Target, an XRE family transcriptional regulator from Bacillaceae: MENTLDLKKDMHNIYIKAKKECNYNASRYLQMISTNESPVTIARKLTISNTPTEGFTKLWEMGRLDLTVEALIYENEEYHKFFTEEELYFIKNKLSKYSYL

Starting antibody Fv: VH: EVQLVESGGGLVQPGGSLRLSCAASGYTYSNYAINWVRQAPGKGLEWMGWIERWDGGPIYADSVKGRFTFSLDTSKSTAYLQMNSLRAEDTAVYYCARRERGYYFAYWGQGTLVTVSS VL: DIQMTQSPSSLSASVGDRVTITCKASQNIFFQLAWYQQKPGKAPKALIYSASSLASGVPYRFSGSGSGTDFTLTISSLQPEDFATYYCQQNAIKPITFGQGTKVEIK

Structure prediction before any mutation:
């Protein structure tokens, strides 16, 4: 249970920053993170996908991939324990493909 | 506080080899992704590639691929740049650099000069 | 590869002048542009990221604008410590590429 509340808080904070700093209102993302579903489950759904989301692409254009869940997980080692090494490798490769890394 | 310190530069003859080090400290998040950037005297900045701790291996710019090798010793928080078959055009100040959140190079070492001359 | 072309290559200006440096990308990079300052014998220092956002600790006299292919760095009132070379850098597509630099000299 430790750090799952911190993850949920961080996921909400990147929504706030994307709206404030990029004028991008990720309303579907907000709906997803506002449920009772585990923040780890939501984060996995958002990051482990074959194609980038519309939100990911928009943030890439703005040069703000730091406001993605992928970057949140990558940059915060305390969250790595919730993911397999294969999942973390997938996230890293996505971030590298889009020049975050 | 994040610090990067390059070392290992010096004078070397054409065809020679040299190994540069980039010692990192002050990391709170164990991020070992290190970029190498060089600058020939009086010239601009050239990104050479990067290395990180995961299995994906290093990424090289075309200008250095095949002659230069990046490696990482995570136990020492040190990145290495092995340069082989050096040429006069490799004369430059070599920087290691790290991005802040992936969109600009916030942390740079002071650079180490490599001079390739007979 | 994305080519980054800066103008002018050098300029001379007086303390207090408004200085403008431009950077053109060979293809659309959206907002993925950073500006750096480099003083002789020193490593580059970031000024602007995401085309217009000020990096931490950078004075407000520095500003950036533009998107797509055309970008501008402005120093609203040049100070003696602003004598340096300025570089733009695109981050849209690897390899990461820099402009050739603009040297700002104080008259």

Binder residues are marked HC (heavy chain) or LC (light chain), numbered sequentially along each chain; unmarked residues belong to the target. The light chain faces a helix ending in W60, E61 and M62 and the loop after it. CDR-H2 meets a helical surface around Y74, L88 and K92, and both chains reach the C-terminal tail, S99 to L101.

Every structure and binding effect here is a computer prediction, not a measurement. The starting Fv serves as the first lead.

## Mutant 1: CDR-H3 and CDR-L1

HC R99L, HC Y103D and LC F30Y alter residues that, respectively, hydrogen-bond to the tail's backbone, rest against D66, and cover W60 and E61. The mutant ranks far lower and cannot be placed reliably. Losing the arginine's bonds or putting an acid beside D66 could each contribute.

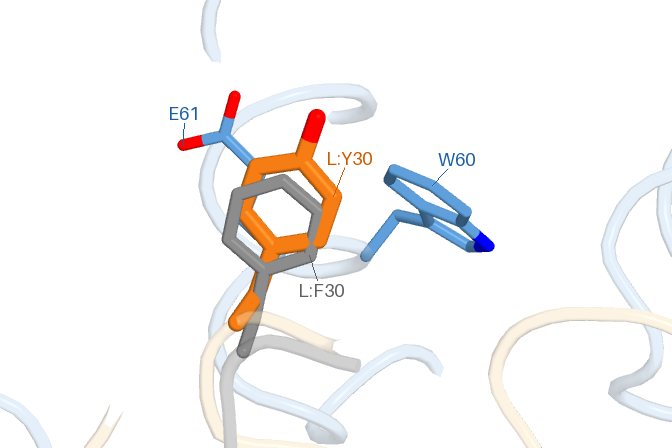
LC F30Y beside W60 and E61, with the old side chain gray, the new one orange and target residues blue. Throughout, dashed lines are the polar contacts of just the one model drawn; some don't hold up in repeat predictions, and the text doesn't count them.

## Mutant 2: Around W60 and the tail

HC R101G, LC Q32R, LC A92L and LC I93R come together. HC R101 bonds to Y100 through its backbone, LC Q32 bonds to W60's backbone, and the other two graze S99. The calculation strongly disfavors this set and finds no dependable pose. The larger light-chain residues may crowd the site.

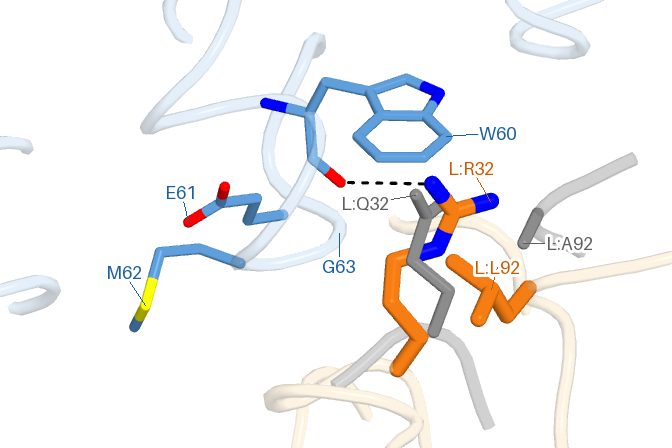
LC Q32R and LC A92L with W60, E61, M62 and G63.

## Mutant 3: Across three loops

HC E52Q neutralizes K92's salt-bridge partner, HC G102T enlarges a glycine near the tail, and LC F31L replaces a ring lying on M62. The predicted effect is negative, and the binding geometry is uncertain. The lost charge is one plausible cause.

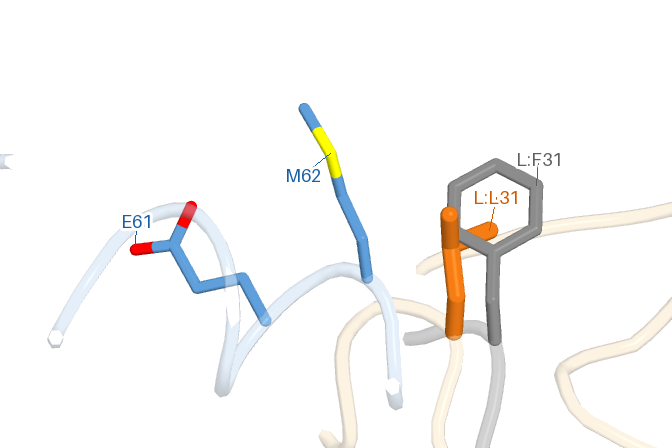
LC F31L next to E61 and M62.

## Mutant 4: CDR-H1 and CDR-H3

HC Y29W, HC S30E and HC G102E change residues that only brush E75, E77 and the tail, respectively. The modelled interaction gets much weaker, with no convincing pose. The new glutamates may be repelled by acids such as E77 and D66.

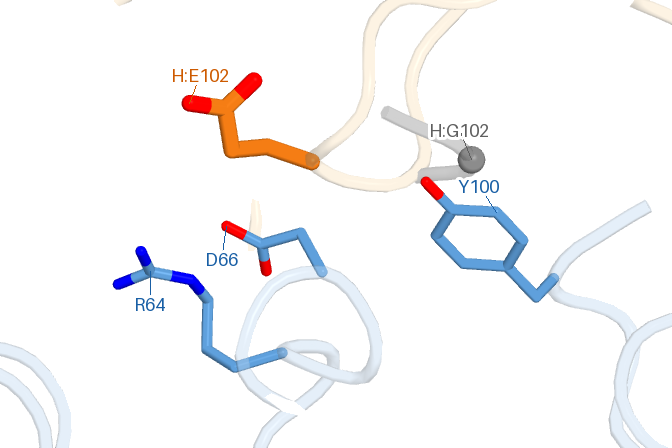
HC G102E, laid onto the earlier design's pose, with R64, D66 and Y100.

## Mutant 5: A framework tyrosine

LC Y49F removes the hydroxyl from a residue that skims R64. The ranking is essentially unchanged, so the starting Fv stays the current lead. Phenylalanine skims R64 too, suggesting that the hydroxyl adds little.

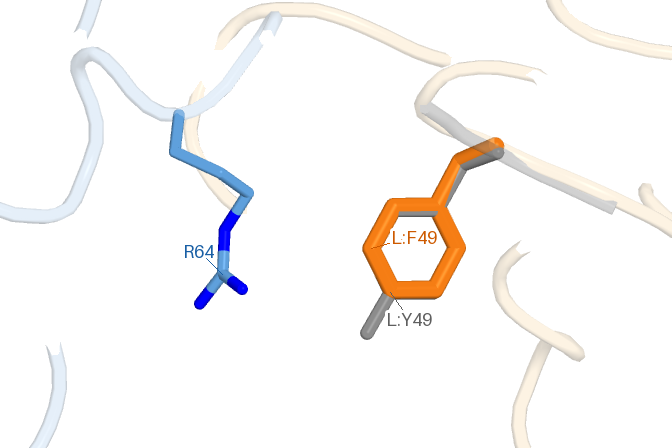
LC Y49F near R64.

## Mutant 6: Smaller side chains

HC W54F shrinks a ring nestled among Y74, H80, L88 and K92. It comes with HC R101G, at the backbone link to Y100, and LC Q32N, against W60 and G63. The predicted effect is neutral, and the mutant is set aside. The backbone bonds to Y100 and W60 survive, but HC F54 no longer packs against H80 or L88. A loss there could mask a gain elsewhere.

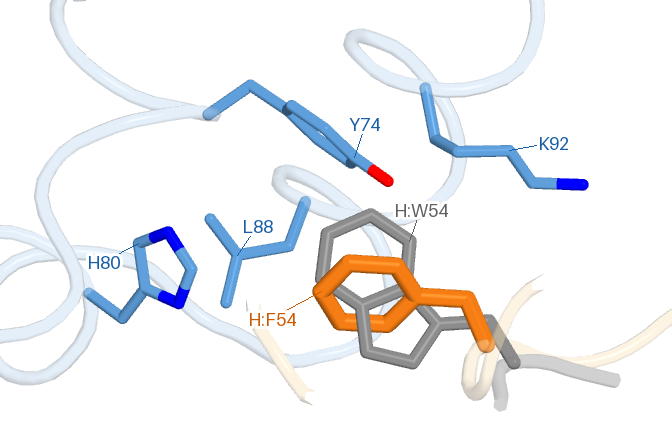
HC W54F among Y74, H80, L88 and K92.

## Mutant 7: A shorter amide

LC Q32N now appears alone, shortening the glutamine that bonds to W60's backbone and presses on W60 and G63. It ranks higher and becomes the current lead. Asparagine keeps the bond without that packing, and LC N91 gains a backbone bond to S99. The shorter amide may fit more comfortably, and mutant 6's other mutations apparently cancelled the benefit.

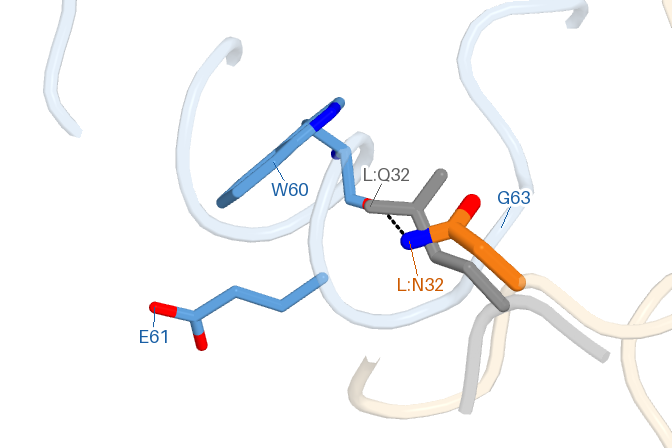
LC Q32N with W60, E61 and G63.

## Mutant 8: The CDR-L1 phenylalanines

LC F30G and LC F31R replace rings covering the stretch from W60 to M62. The calculation disfavors the pair. LC R31 preserves the backbone bond to E61 and the packing on M62, whereas LC G30 hardly reaches E61. The missing LC F30 ring is the likelier problem.

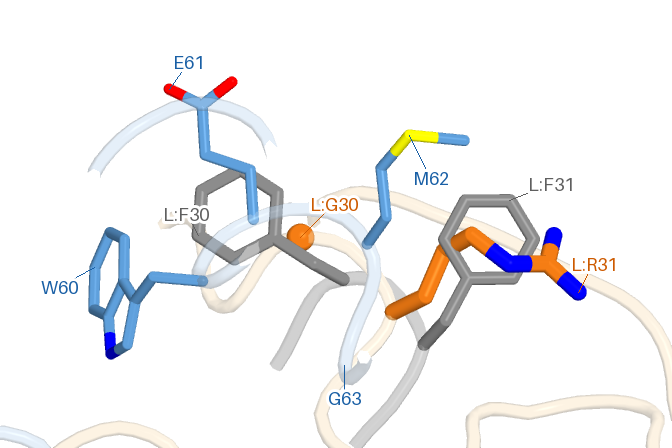
LC F31R and LC F30G along W60, E61, M62 and G63.

## Mutant 9: CDR-L3 and the heavy chain

LC N91Y and LC A92F replace an asparagine bonded to S99 and an alanine just touching W60. HC N31T changes a residue grazing Y74 and E77, and HC E52D one resting on K92. The modelled interaction gets stronger, and all four mutations carry forward.

LC Y91 packs against G63 and bonds to its backbone, LC F92 lies on W60, and HC D52 forms a salt bridge with K92. HC T31 makes no lasting contact. Fuller packing and charge pairing may both help, though neither is isolated.

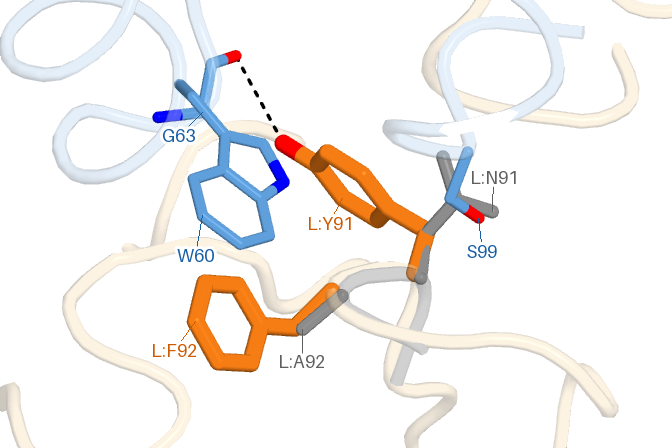
LC A92F and LC N91Y with W60, G63 and S99.

## Mutant 10: A CDR-H3 charge reversal

HC R99D replaces the arginine that hydrogen-bonds to the backbone of S99 and Y100. The predicted effect is strongly negative, leaving no trustworthy pose. Aspartate is short and cannot donate hydrogen bonds to backbone carbonyls. Mutant 1's leucine cannot either, so arginine's reach and donor groups probably matter.

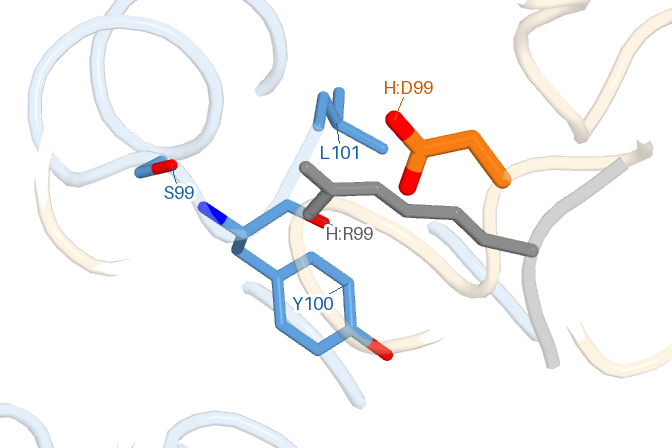
HC R99D, laid onto the earlier design's pose, with S99, Y100 and L101.

## Mutant 11: Larger rings

HC G102F and LC Y49W add bulk where the old residues lightly touch the tail and R64, respectively. This mutant ranks lower. Both rings pack on D66 and the tryptophan also covers R64, while LC Y91 loses its backbone bond to S99. Burying charged residues without polar partners may cost more than the packing returns.

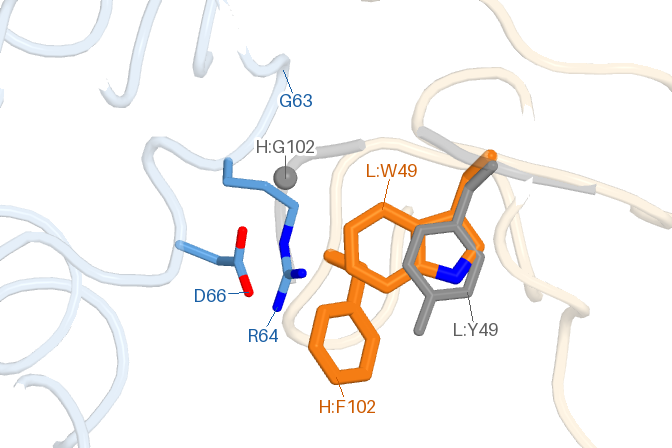
HC G102F and LC Y49W with G63, R64 and D66, the old binder laid onto the new pose.

## Mutant 12: Moving an arginine

HC R101G removes a side chain lying against D66, at a position backbone-bonded to Y100. LC F31R replaces the ring on M62. The calculation favors the pair, making this the current lead.

LC R31 retains the E61 backbone bond and M62 packing, HC G101 has only glancing contacts, and HC T31 gains a backbone bond to Y74. Positive charge near E61 may help, but the contacts do not settle it. The result adds to the suspicion of LC F30G in mutant 8.

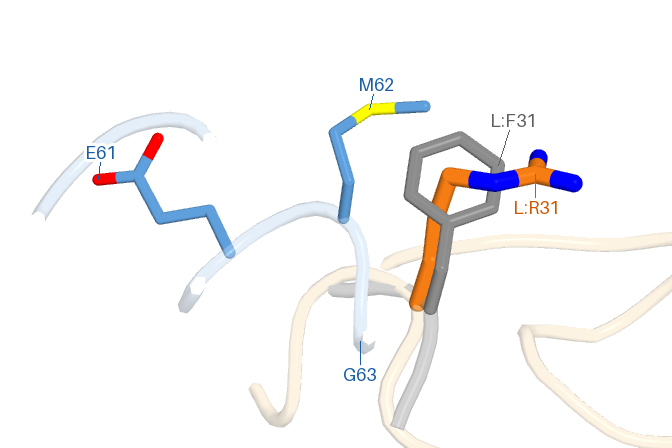
LC F31R beside E61, M62 and G63.

## Mutant 13: Two glycines and a ring

LC F30G removes the ring on E61, while HC E100G and LC S53F change residues with no consistent target contact. The modelled interaction weakens sharply. LC F53 reaches E21, but LC G30 scarcely meets E61 and LC N32 loses its bond there. Lost packing again looks costly, and extra glycines may loosen the loops.

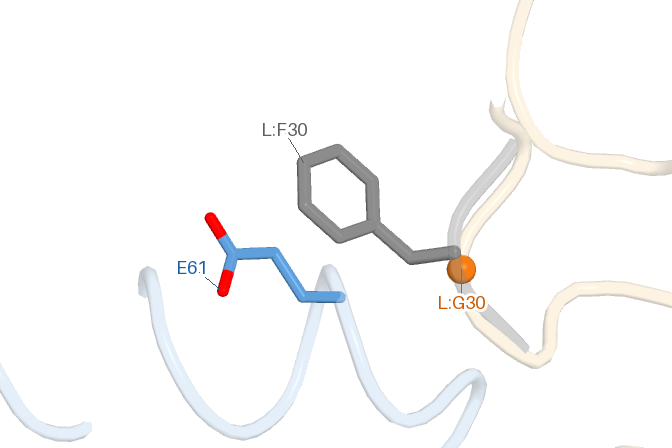
LC F30G near E61.

## Mutant 14: Around the tail

LC K94H replaces a lysine bonded to S96 and L101, and HC D52E lengthens K92's partner. HC A33L and HC G102I enlarge residues that brush Y74 and the tail, respectively. The mutant falls far below the current lead.

The salt bridge persists and HC L33 reaches L101, but LC H94 loses the S96 bonds and HC I102 finds no stable partner. Histidine may be too short, or the added bulk may disturb the loops.

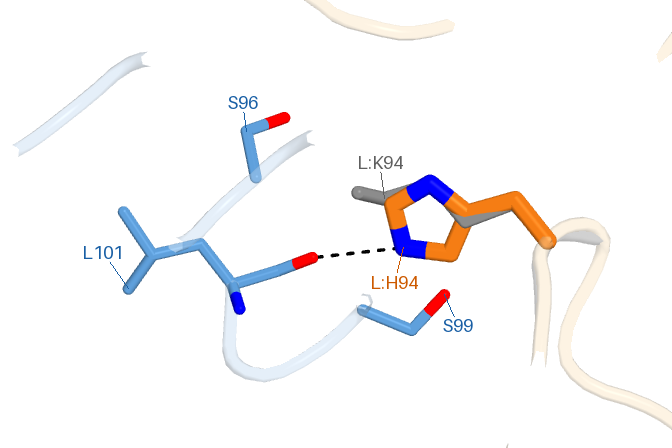
LC K94H with S96, S99 and L101.

## Mutant 15: A CDR-H1 tyrosine

HC Y29F removes a hydroxyl from a residue with no sustained target contact. The calculation strongly disfavors it. HC F29 makes no steady contact either, yet LC N32 and LC Y91 lose bonds to E61 and S99. Local contacts do not explain this; the hydroxyl might support the antibody's own structure.

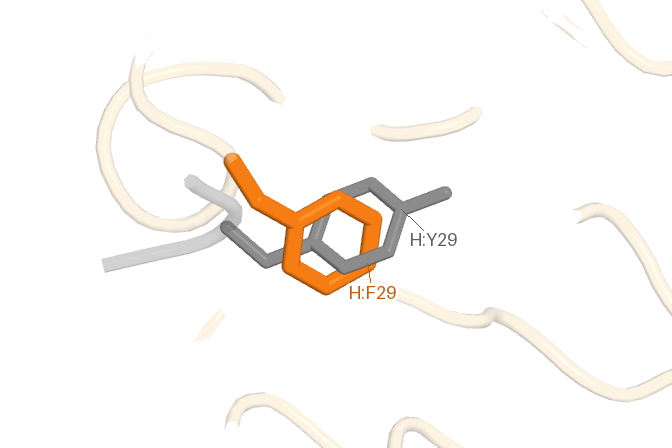
HC Y29F, with no target residue close enough to be drawn.

## Mutant 16: CDR-H2 charge reversals

HC D52K and HC R53D reverse the charges paired with K92 and E85, respectively. LC S50G trims a serine that bonds to M62's backbone and touches R64. The predicted effect is heavily negative.

The pose shifts: HC D53 takes over K92, HC K52 bonds to S96, and LC G50 loses the M62 bond. The original charge arrangement probably suits this surface better.

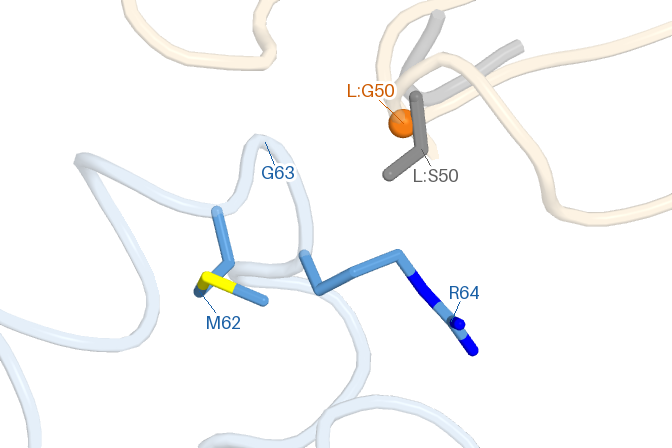
LC S50G with M62, G63 and R64.

## Mutant 17: Both chains

HC R99V and LC N32L replace hydrogen-bond donors to the backbone at S99 and at W60 and E61. LC F92S removes a ring from W60, and HC G56A enlarges a glycine near Y89. The mutant ranks much lower, and its placement is unresolved. Nonpolar side chains cannot replace those bonds, a likely part of the loss.

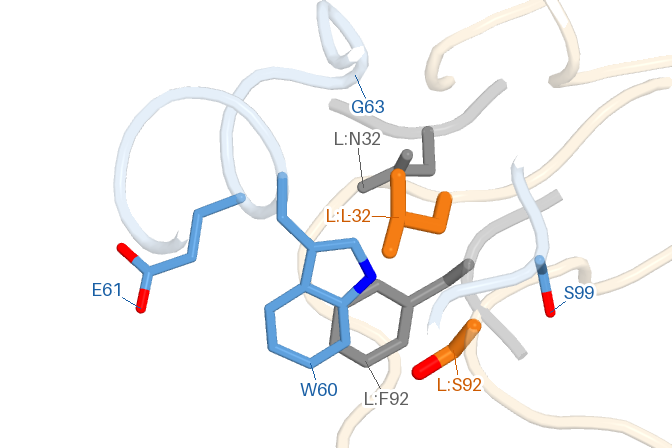
LC N32L and LC F92S with W60, E61, G63 and S99.

## Mutant 18: The heavy-chain rim

HC Y32K changes a residue grazing Y74 and E75, while HC G57D and HC Y104P alter positions without regular target contact. The modelled interaction strengthens, and this becomes the current lead.

HC K32 forms a salt bridge with E75 and bonds to its backbone, and HC D57 hydrogen-bonds to Y89. HC P104 stays off the target but may stiffen CDR-H3. The new polar pairs plausibly help, though the credit cannot be divided.

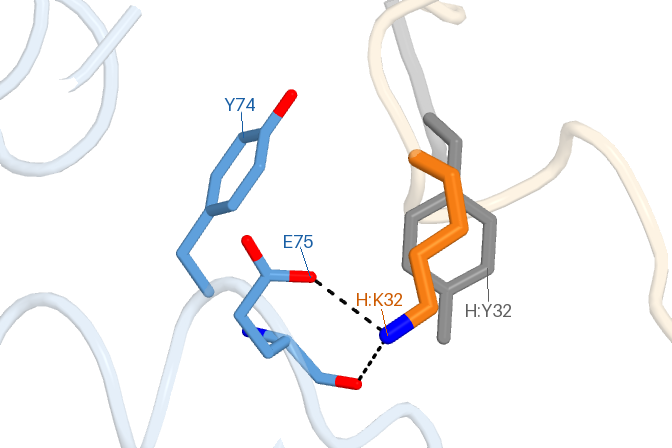
HC Y32K beside Y74 and E75.

## What this target wants

The best design overall is mutant 18, which ranks far above the start and has a confidently predicted interface. It carries HC N31T, HC Y32K, HC E52D, HC G57D, HC R101G and HC Y104P, plus LC F31R, LC Q32N, LC N91Y and LC A92F.

Final sequence: VH: EVQLVESGGGLVQPGGSLRLSCAASGYTYSTKAINWVRQAPGKGLEWMGWIDRWDGDPIYADSVKGRFTFSLDTSKSTAYLQMNSLRAEDTAVYYCARREGGYPFAYWGQGTLVTVSS VL: DIQMTQSPSSLSASVGDRVTITCKASQNIFRNLAWYQQKPGKAPKALIYSASSLASGVPYRFSGSGSGTDFTLTISSLQPEDFATYYCQQYFIKPITFGQGTKVEIK

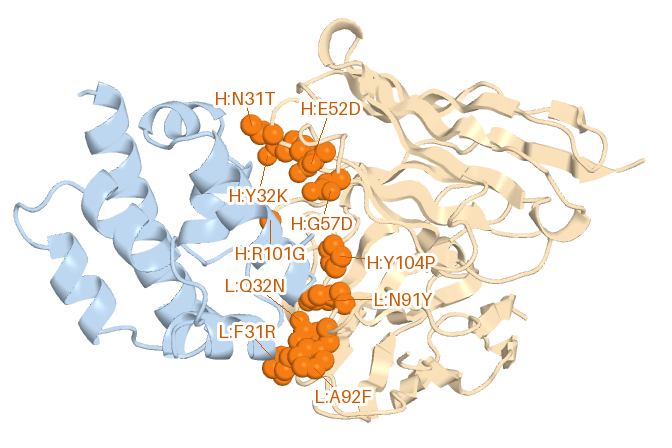
The final complex, with the target pale blue, the binder pale orange and side chains that differ from the start as orange spheres.

The predictions favor side chains that bond to the target's exposed backbone: HC R99 and LC K94 at the tail, and the short amide of LC N32 at W60 and E61. They favor aromatic cover from LC F30 on E61, LC F92 on W60, LC Y91 on G63, and HC W54 among Y74, L88 and K92. Polar partners complete the interface, with HC D52 facing K92, HC R53 facing E85, HC K32 facing E75 and HC D57 facing Y89. Much of this evidence comes from combined mutations.

The clearest warnings, each from a single mutation, are against putting an acid at HC 99 and removing the hydroxyl of HC Y29. The predictions also lean against reversing the CDR-H2 charges, stripping the ring from LC F30, and enlarging HC G102, where every replacement belongs to a lower-ranked mutant.